User: The target is a DEAD/DEAH box helicase from Mesorhizobium, possibly a single domain of it: MVIAFAGQRWRIASVDDRSKVLEVERHRSGKIPQFDNVMSEPVHDRLSAEMRAVLEGGDIPAYLDAAAADFLGQGREAYLELGLRQTRFLPAGKDTHVLTWRGTEANAVLAFTMVSAGLECAAHEVGVTVLETTPGEAEAVLRQVAERPPDIQSISEFVENLETARFDGMVPERLLRRLWAKARGNIGKEIGAIAGGLFDQRG

The starting binder is a nanobody: DVQLVESGGGVVQPGGSLRLSCVASGYIVSKGSSGWYRQAPGKEREKVAHILIWGFIIYADSAKGRFTISRDESKNTVYLQMNSLRPEDTAAYYCRARNALYREDYWGQGTLVTVSS

Backbone model:
Amino acid sequence: MVIAFAGQRWRIASVDDRSKVLEVERHRSGKIPQFDNVMSEPVHDRLSAEMRAVLEGGDIPAYLDAAAADFLGQGREAYLELGLRQTRFLPAGKDTHVLTWRGTEANAVLAFTMVSAGLECAAHEVGVTVLETTPGEAEAVLRQVAERPPDIQSISEFVENLETARFDGMVPERLLRRLWAKARGNIGKEIGAIAGGLFDQRG
Amino acid sequence: DVQLVESGGGVVQPGGSLRLSCVASGYIVSKGSSGWYRQAPGKEREKVAHILIWGFIIYADSAKGRFTISRDESKNTVYLQMNSLRPEDTAAYYCRARNALYREDYWGQGTLVTVSS
């Protein structure tokens, strides 16, 4: 499975997970499907890892019907054509797609890390896109992030649209930034590992 | 107001070295990202090297291994040490300082580097 977005920037994402990730956000607390809300961060990381494992595999599970098997074959062909077994850094015009194969929260925090460093960056379901940055430039920054990750509180200074709950407008911005950072304390400690995982032996 | 003043350009033979300086006033270089661009006659301005807010460094491919960017906070100055210069490095070199949080973006006036026999 690969990423696909409405708006079609990626064309390689699973349709079933795209809407769940975008719709799970707290805008409708209490109305989000329970399975989407429970364990969302651990499931998202595992889902991304399983998607990559499925794309790298060669077997076709017996429970797939012919249409699903054909879809899987198309995804595997795209994975190979893009060289994703060998690289996490894909050129896209003047931009670079960086494929972390991590969950939504990890990618969001990594994107804000890049923004805090002064780059334009957006998160997507399997990674981040760094604007007007070549693959070599993106790689160089991410190696440095892996060695010296900024702390999550400092990154929070660069977060826009902090209001994620109904009453966030009643809270001072400085407190919203502290709450944003506090909620991400665990993932914030992994910024170095998220960036460092881009440089494993697969290239 | 903010000023970025470049210096250190000049004429040098191929294989030579130059050190460019960009002194900022009205802007603290460590509070944002800063770096160097260059523009050769008839070409578009291109990135050369940048120091980002957290001290992360980016080099363009044409600069890797030959140029070194650094920042001295006590002098509010950004440097570009250029070694092993080639004729294709001939350009006007511009200092740029940015702070995305406050939407600040400043350019210097440029300093000319000529590499010729």
């Amino acid at each position: 499975m690969v990423i696909a977005f409405a708006g079609q920037r990626w064309r390689i994402a699973s349709v079933d997970d795209r809407s769940k990730v975008l719709e799970v956000e707290r805008h409708r607390s209490g109305k989000i499907p329970q399975f989407d809300n429970v364990m969302s961060e651990p499931v998202h990381d595992r889902l991304s890892a399983e998607m990559r494992a499925v794309l790298e595999g060669g077997d076709i599970p017996a429970y797939l019907d012919a249409a699903a098997a054909d879809f899987l074959g198309q995804g595997r062909e795209a994975y190979l054509e893009l060289g994703l077994r060998q690289t996490r850094f894909l050129p896209a015009g003047k931009d670079t797609h960086v494929l972390t194969w991590r969950g939504t929260e990890a990618n969001a925090v990594l994107a804000f890390t890049m923004v805090s460093a002064g780059l334009e960056c957006a998160a997507h379901e399997v990674g981040v896109t760094v604007l007007e940055t070549t693959p070599g430039e993106a790689e160089a920054v991410l190696r440095q992030v892996a060695e010296r990750p900024p702390d999550i509180q400092s990154i929070s200074e660069f977060v826009e649209n902090l209001e994620t709950a109904r009453f966030d407008g009643m809270v001072p911005e400085r407190l919203l930034r502290r709450l944003w950072a506090k909620a991400r304390g665990n993932i914030g400690k992994e910024i170095g590992a998220i960036a460092g995982g881009l440089f494993d032996q697969r290239g | 107001d903010v000023q970025l003043v470049e210096s250190g350009g000049g004429v040098v033979q191929p294989g030579g070295s130059l050190r460019l300086s960009c002194v900022a006033s009205g802007y603290i270089v460590s509070k944002g990202s800063s770096g160097w661009y260059r523009q050769a006659p008839g070409k578009e301005r291109e990135k050369v090297a940048h120091i980002l807010i957290w001290g992360f460094i980016i080099y363009a491919d044409s600069a890797k291994g030959r140029f070194t960017i650094s920042r001295d906070e006590s002098k509010n100055t950004v440097y570009l040490q250029m070694n092993s210069l080639r004729p294709e490095d001939t350009a006007a070199y511009y200092c740029r300082a940015r702070n995305a949080l406050y939407r600040e973006d400043y350019w210097g006036q440029g300093t000319l580097v000529t590499v010729s026999s």

Where do they meet?

Reply: The nanobody's CDR2 lies against target helices bearing Ala117, Val141, Val145 and Phe158, and against loop residues Leu119, Arg148 and Pro150. Its framework Lys47 forms a salt bridge with target Glu137, while CDR3 reaches Phe158. Numbering is sequential along each chain and follows no antibody scheme. Every structure here, like every gain, loss or lack of change, is computed rather than measured.

User: With the starting design as the incumbent, what does Ile53Asn + Ile57Gln do?

Reply: Predicted binding is greatly reduced. Binder Ile53 rests against target Phe158 and shares a backbone hydrogen bond with Ala117, while the backbone of binder Ile57 bonds to target Gln144. The candidate cannot be placed reliably. Losing hydrophobic contact may contribute, but the effects of these CDR2 edits cannot be separated.

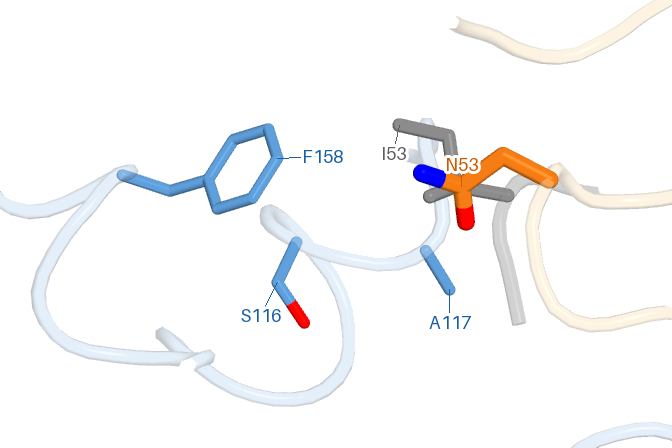
Ile53Asn is overlaid on the incumbent's pose, with the old side chain gray, the new one orange, and target Ser116, Ala117 and Phe158 blue. Throughout, dashed lines are the polar contacts of just the one model drawn; only those that persist from model to model count as bonds in the text.

User: What about Ile53Val alone?

Reply: Predicted binding is weaker, and the pose becomes uncertain. Valine keeps isoleucine's branching but is a carbon shorter, so it may not reach target Phe158 as well.

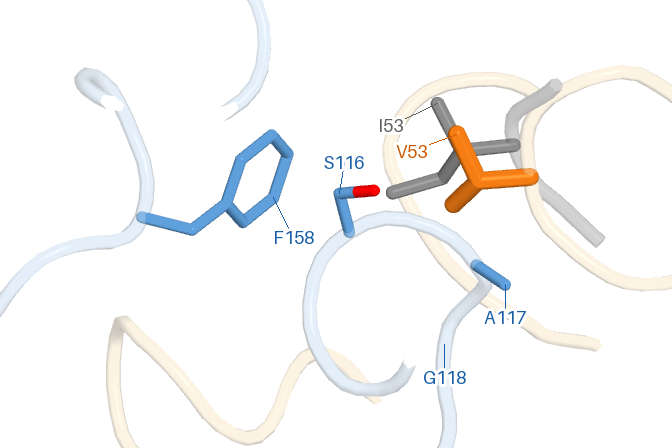
Ile53Val is shown with target Ser116, Ala117, Gly118 and Phe158.

User: How does Phe56Thr fare, further along CDR2?

Reply: It is predicted to impair binding severely. The phenyl ring sits among target Ala117, Gln144, Val145, Arg148 and Pro150. Small, polar threonine probably cannot cover that surface, and no dependable pose emerges.

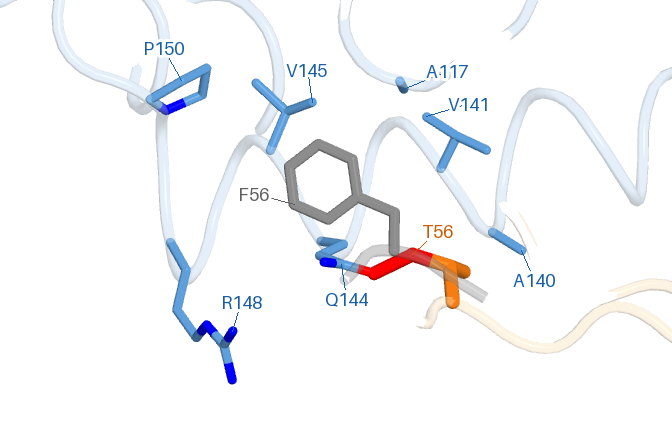
Phe56Thr appears among target residues including Ala117, Gln144, Val145, Arg148 and Pro150.

User: And Leu52Ile?

Reply: This candidate is predicted to bind far more weakly. Leu52 in CDR2 nestles against target Ala117 and Leu119, whereas isoleucine leaves the complex unresolved. The two side chains are hydrophobic isomers, so branching nearer the backbone is the likely difficulty.

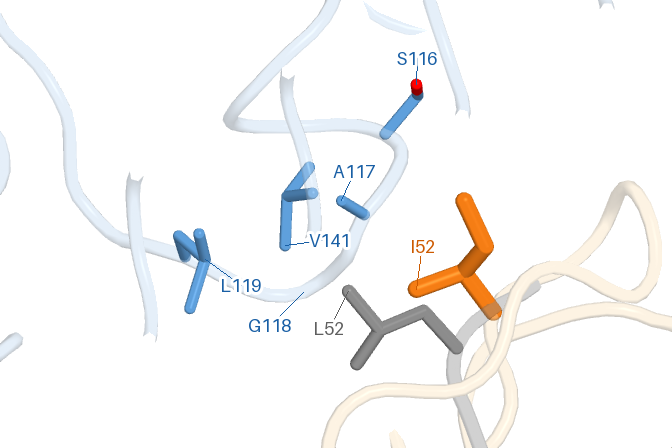
Leu52Ile is drawn beside target Ser116, Ala117, Gly118, Leu119 and Val141.

User: What happens with Leu101Asn in CDR3?

Reply: Predicted binding is essentially unchanged, and the incumbent stays. Leucine leans on target Phe158, while asparagine only grazes Phe158 and Glu160. That hydrophobic contact apparently contributes little in this design.

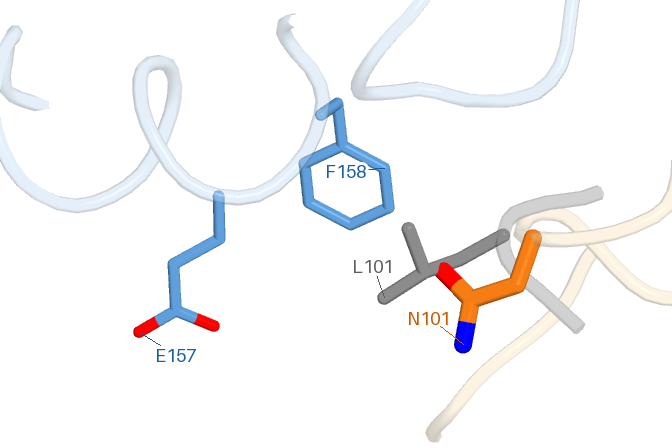
Leu101Asn is shown near target Glu157 and Phe158.

User: What does Phe56Leu do?

Reply: Predicted binding is much weaker. No reliable arrangement replaces the ring's contacts around target Val145 and Pro150. Since leucine is also nonpolar, the site seems to need more than hydrophobicity, perhaps the reach and flat face of a ring.

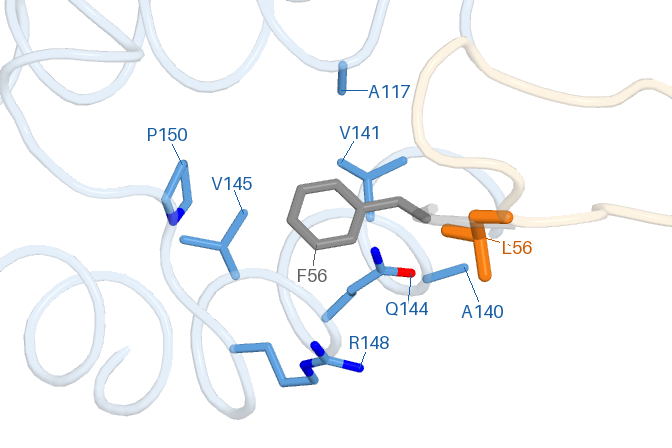
Phe56Leu appears with target residues including Ala117, Val141, Val145 and Pro150.

User: How about Tyr59Gly?

Reply: The candidate is inferior by the score. Tyr59 in CDR2 only brushes target Glu137, so direct contact does not explain the loss, and the new pose is uncertain. Swapping a large side chain for flexible glycine might loosen the binder's own structure.

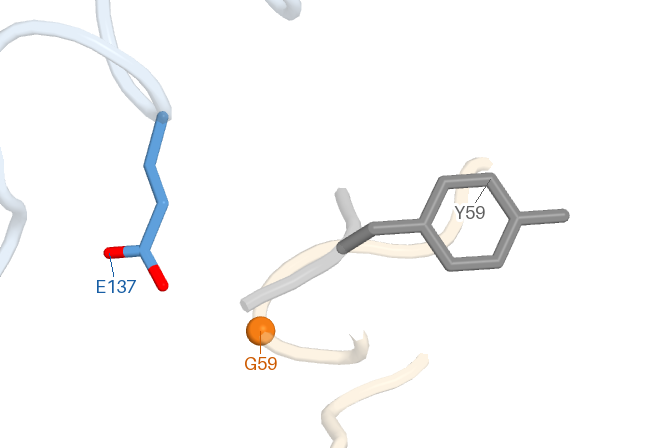
Tyr59Gly is drawn with target Glu137.

User: And Phe56Asn?

Reply: Predicted binding is sharply reduced, again without a trustworthy pose. Asparagine's amide is flat, but probably too small and polar to replace a ring against target Ala117, Val145 and Pro150.

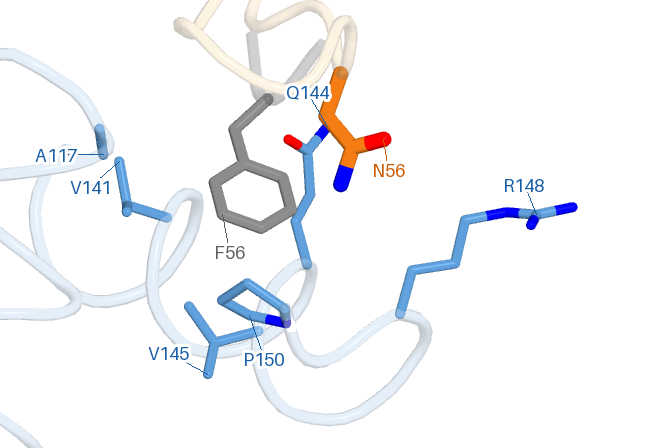
Phe56Asn is shown amid target Ala117, Val141, Gln144, Val145, Arg148 and Pro150.

User: What comes of Ile53Lys + Ile58Asn?

Reply: The pair is predicted to impair binding greatly. Binder Ile53 meets target Phe158, and binder Ile58, also in CDR2, lies against target Glu137 and Val141. The candidate has no settled placement. Burying a charge and an amide against nonpolar atoms is plausibly costly, though either edit could dominate.

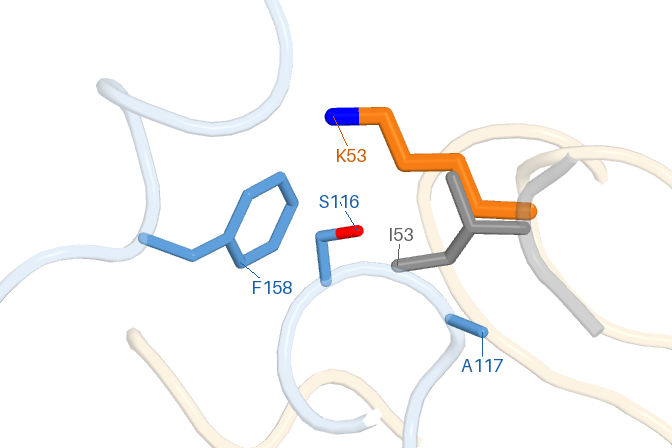
Ile53Lys is overlaid on the incumbent's pose beside target Ser116, Ala117 and Phe158.

User: What about Ile57Leu?

Reply: Predicted binding is improved, and this candidate becomes the incumbent. Both residues hydrogen-bond to target Gln144 through their backbone, so the contacts do not explain the gain. Leucine's shape may better suit the local conformation of CDR2.

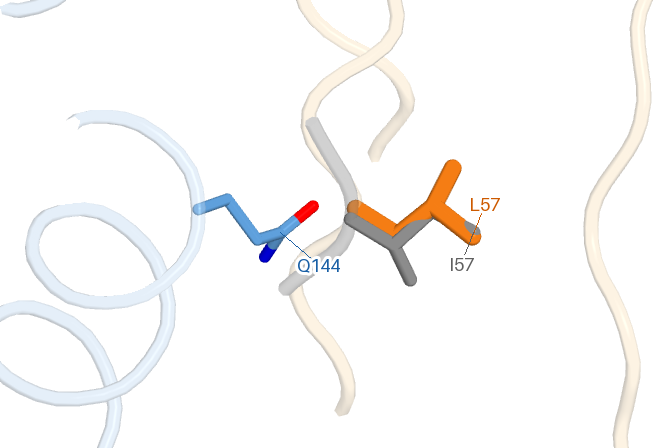
Ile57Leu appears next to target Gln144.

User: On that background, how does Trp54Gln + Phe56Trp fare?

Reply: It is far inferior by the score. Trp54 in CDR2 hydrogen-bonds to target Ser116 and covers Ala117, Pro150, Ser154 and Phe158, beside the patch that binder Phe56 occupies. With both replaced, the pose is unreliable. Glutamine gives up an aromatic surface and tryptophan may crowd position 56, but neither edit is tested alone.

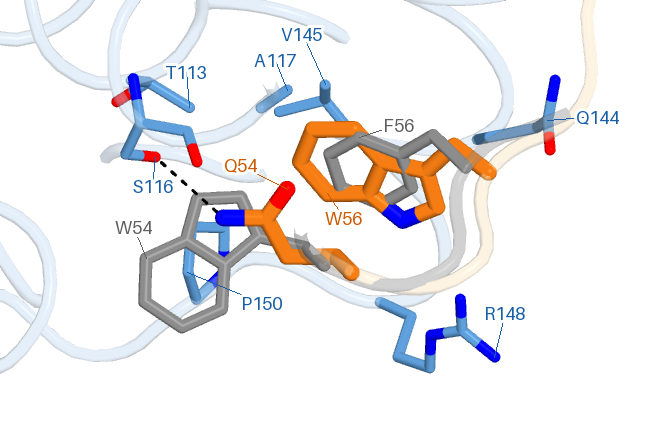
Trp54Gln + Phe56Trp is shown with target residues including Ser116, Ala117, Val145, Arg148 and Pro150.

User: And Gly55Thr, between those positions?

Reply: This candidate is predicted to bind more tightly, so Thr55 joins Leu57 in the incumbent. Glycine makes only glancing contact with target Gln144, whereas threonine's backbone hydrogen-bonds to target Arg148. A less flexible residue may hold the loop in position for that bond.

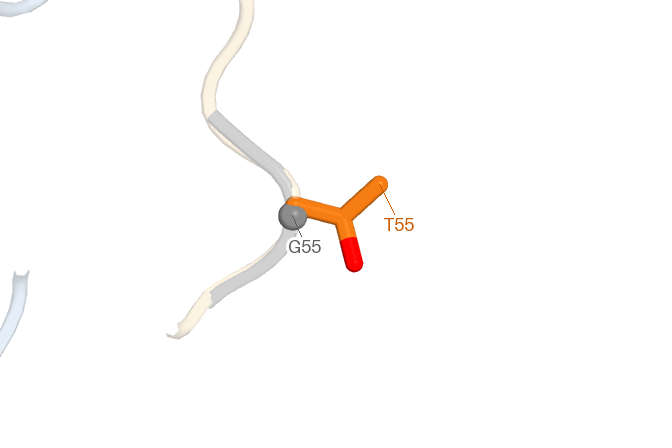
Gly55Thr is shown with no target residue near enough to draw.

User: What does Thr55Glu do there?

Reply: Predicted binding is about the same, so threonine is kept. Glutamate preserves the backbone bond to target Arg148 without forming a salt bridge. This suggests that backbone geometry matters more here than side-chain charge.

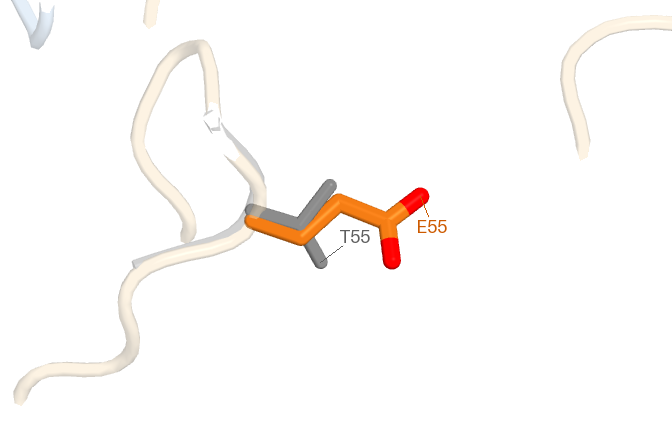
Thr55Glu appears alone, with no target residue within drawing range.

User: How about Ile53Leu?

Reply: Predicted binding is much weaker. Leucine retains the backbone bond to target Ala117 and the packing against Ala117 and Phe158, and it adds contact with Ser116. Elsewhere, binder Thr55 bonds to target Arg148 through its side chain instead of its backbone, and binder Leu101 leaves target Glu160. These shifts do not clearly account for so large a loss, although altered branching may disturb how CDR2 sits.

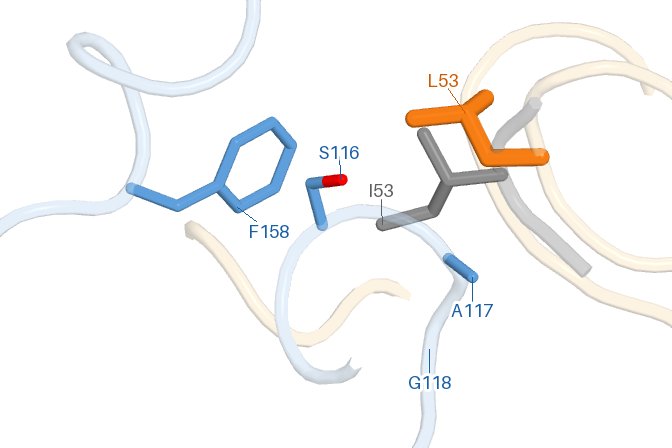
Ile53Leu is drawn with target Ser116, Ala117, Gly118 and Phe158.

User: What happens with Leu57Phe?

Reply: It is predicted to impair binding, and leucine stays. The backbone bond to target Gln144 persists, leaving the cause unclear. The bulkier ring may be harder to accommodate.

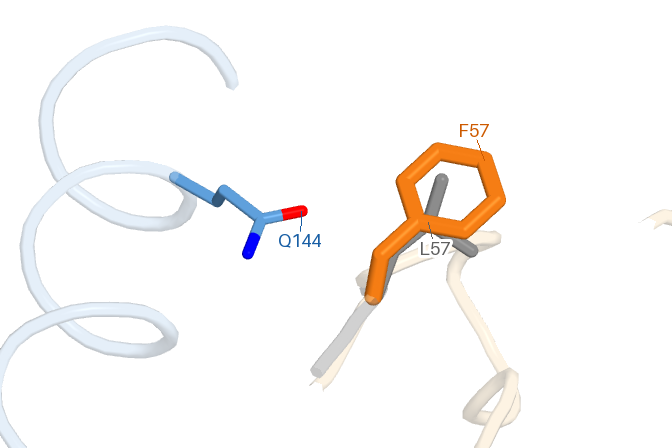
Leu57Phe is shown beside target Gln144.

User: And Trp54Tyr + Phe56Tyr?

Reply: Predicted binding is stronger, and both edits enter the incumbent. Binder Tyr54 keeps a hydrogen bond to target Ser116, its own backbone bond to Arg148 and most of tryptophan's packing, but loses Phe158 and the bond to Ser116's backbone. Binder Tyr56 gives up target Pro150 and gains a hydrogen bond to the backbone of Arg148.

Meanwhile, binder Leu101 moves from target Glu160 onto Asn161, Leu162 and Ala165, and binder Leu52 and Ile53 lose their packing against target Ala117 and Phe158, respectively. Tyrosine plausibly suits this patch by combining a ring with a polar tip, but the gain cannot be assigned to either edit.

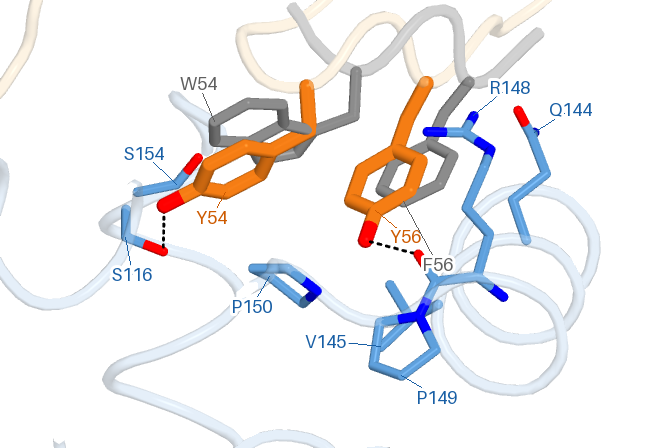
Trp54Tyr + Phe56Tyr appears with target residues including Ser116, Gln144, Val145, Arg148, Pro150 and Ser154.

User: Which design is best overall?

Reply: The one carrying Trp54Tyr + Gly55Thr + Phe56Tyr + Ile57Leu is far superior to the start by the score, and its interface is confidently predicted. Its sequence is: DVQLVESGGGVVQPGGSLRLSCVASGYIVSKGSSGWYRQAPGKEREKVAHILIYTYLIYADSAKGRFTISRDESKNTVYLQMNSLRPEDTAAYYCRARNALYREDYWGQGTLVTVSS

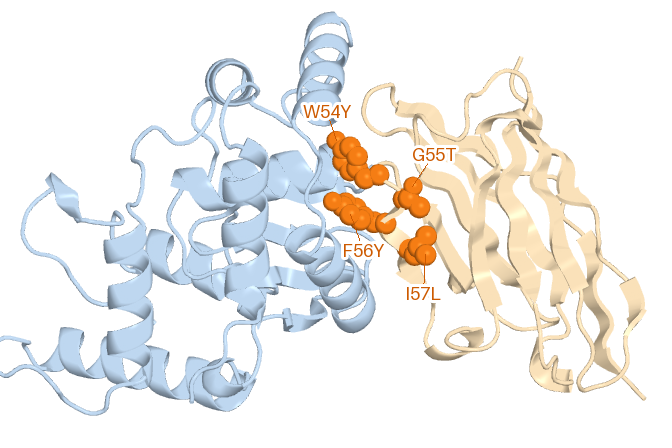
The whole complex shows the target in pale blue and the binder in pale orange, with side chains that differ from the start as orange spheres.

User: What does this target want from a binder?

Reply: The predictions favor a closely fitting CDR2 that combines hydrophobic packing with backbone hydrogen bonds to target Ala117, Gln144 and Arg148. On the binder, they favor leucine at 52, isoleucine at 53 and aromatic rings at 54 and 56, where paired tyrosines do best. Position 55 accepts threonine or glutamate in place of glycine, and 57 prefers leucine among the residues tried.

Around that core, binder Ile58 covers target Val141, and binder Leu101 and Tyr102 meet the region around target Ala165. Binder Lys47, Arg98 and Arg103 form modelled salt bridges with target Glu137, Glu120 and Asp168, respectively, though no edit tests them. Position 101 tolerates asparagine in the starting design, which may not hold with its final contacts.

The predictions argue against smaller, nonaromatic residues at binder position 56, phenylalanine at 57 and glycine at 59. Polar replacements at 53, 54, 57 and 58 also look unfavorable, although they appear only in paired edits. At 52 and 53, even exchanging leucine and isoleucine greatly reduces predicted binding, so side-chain shape is worth preserving along with hydrophobicity.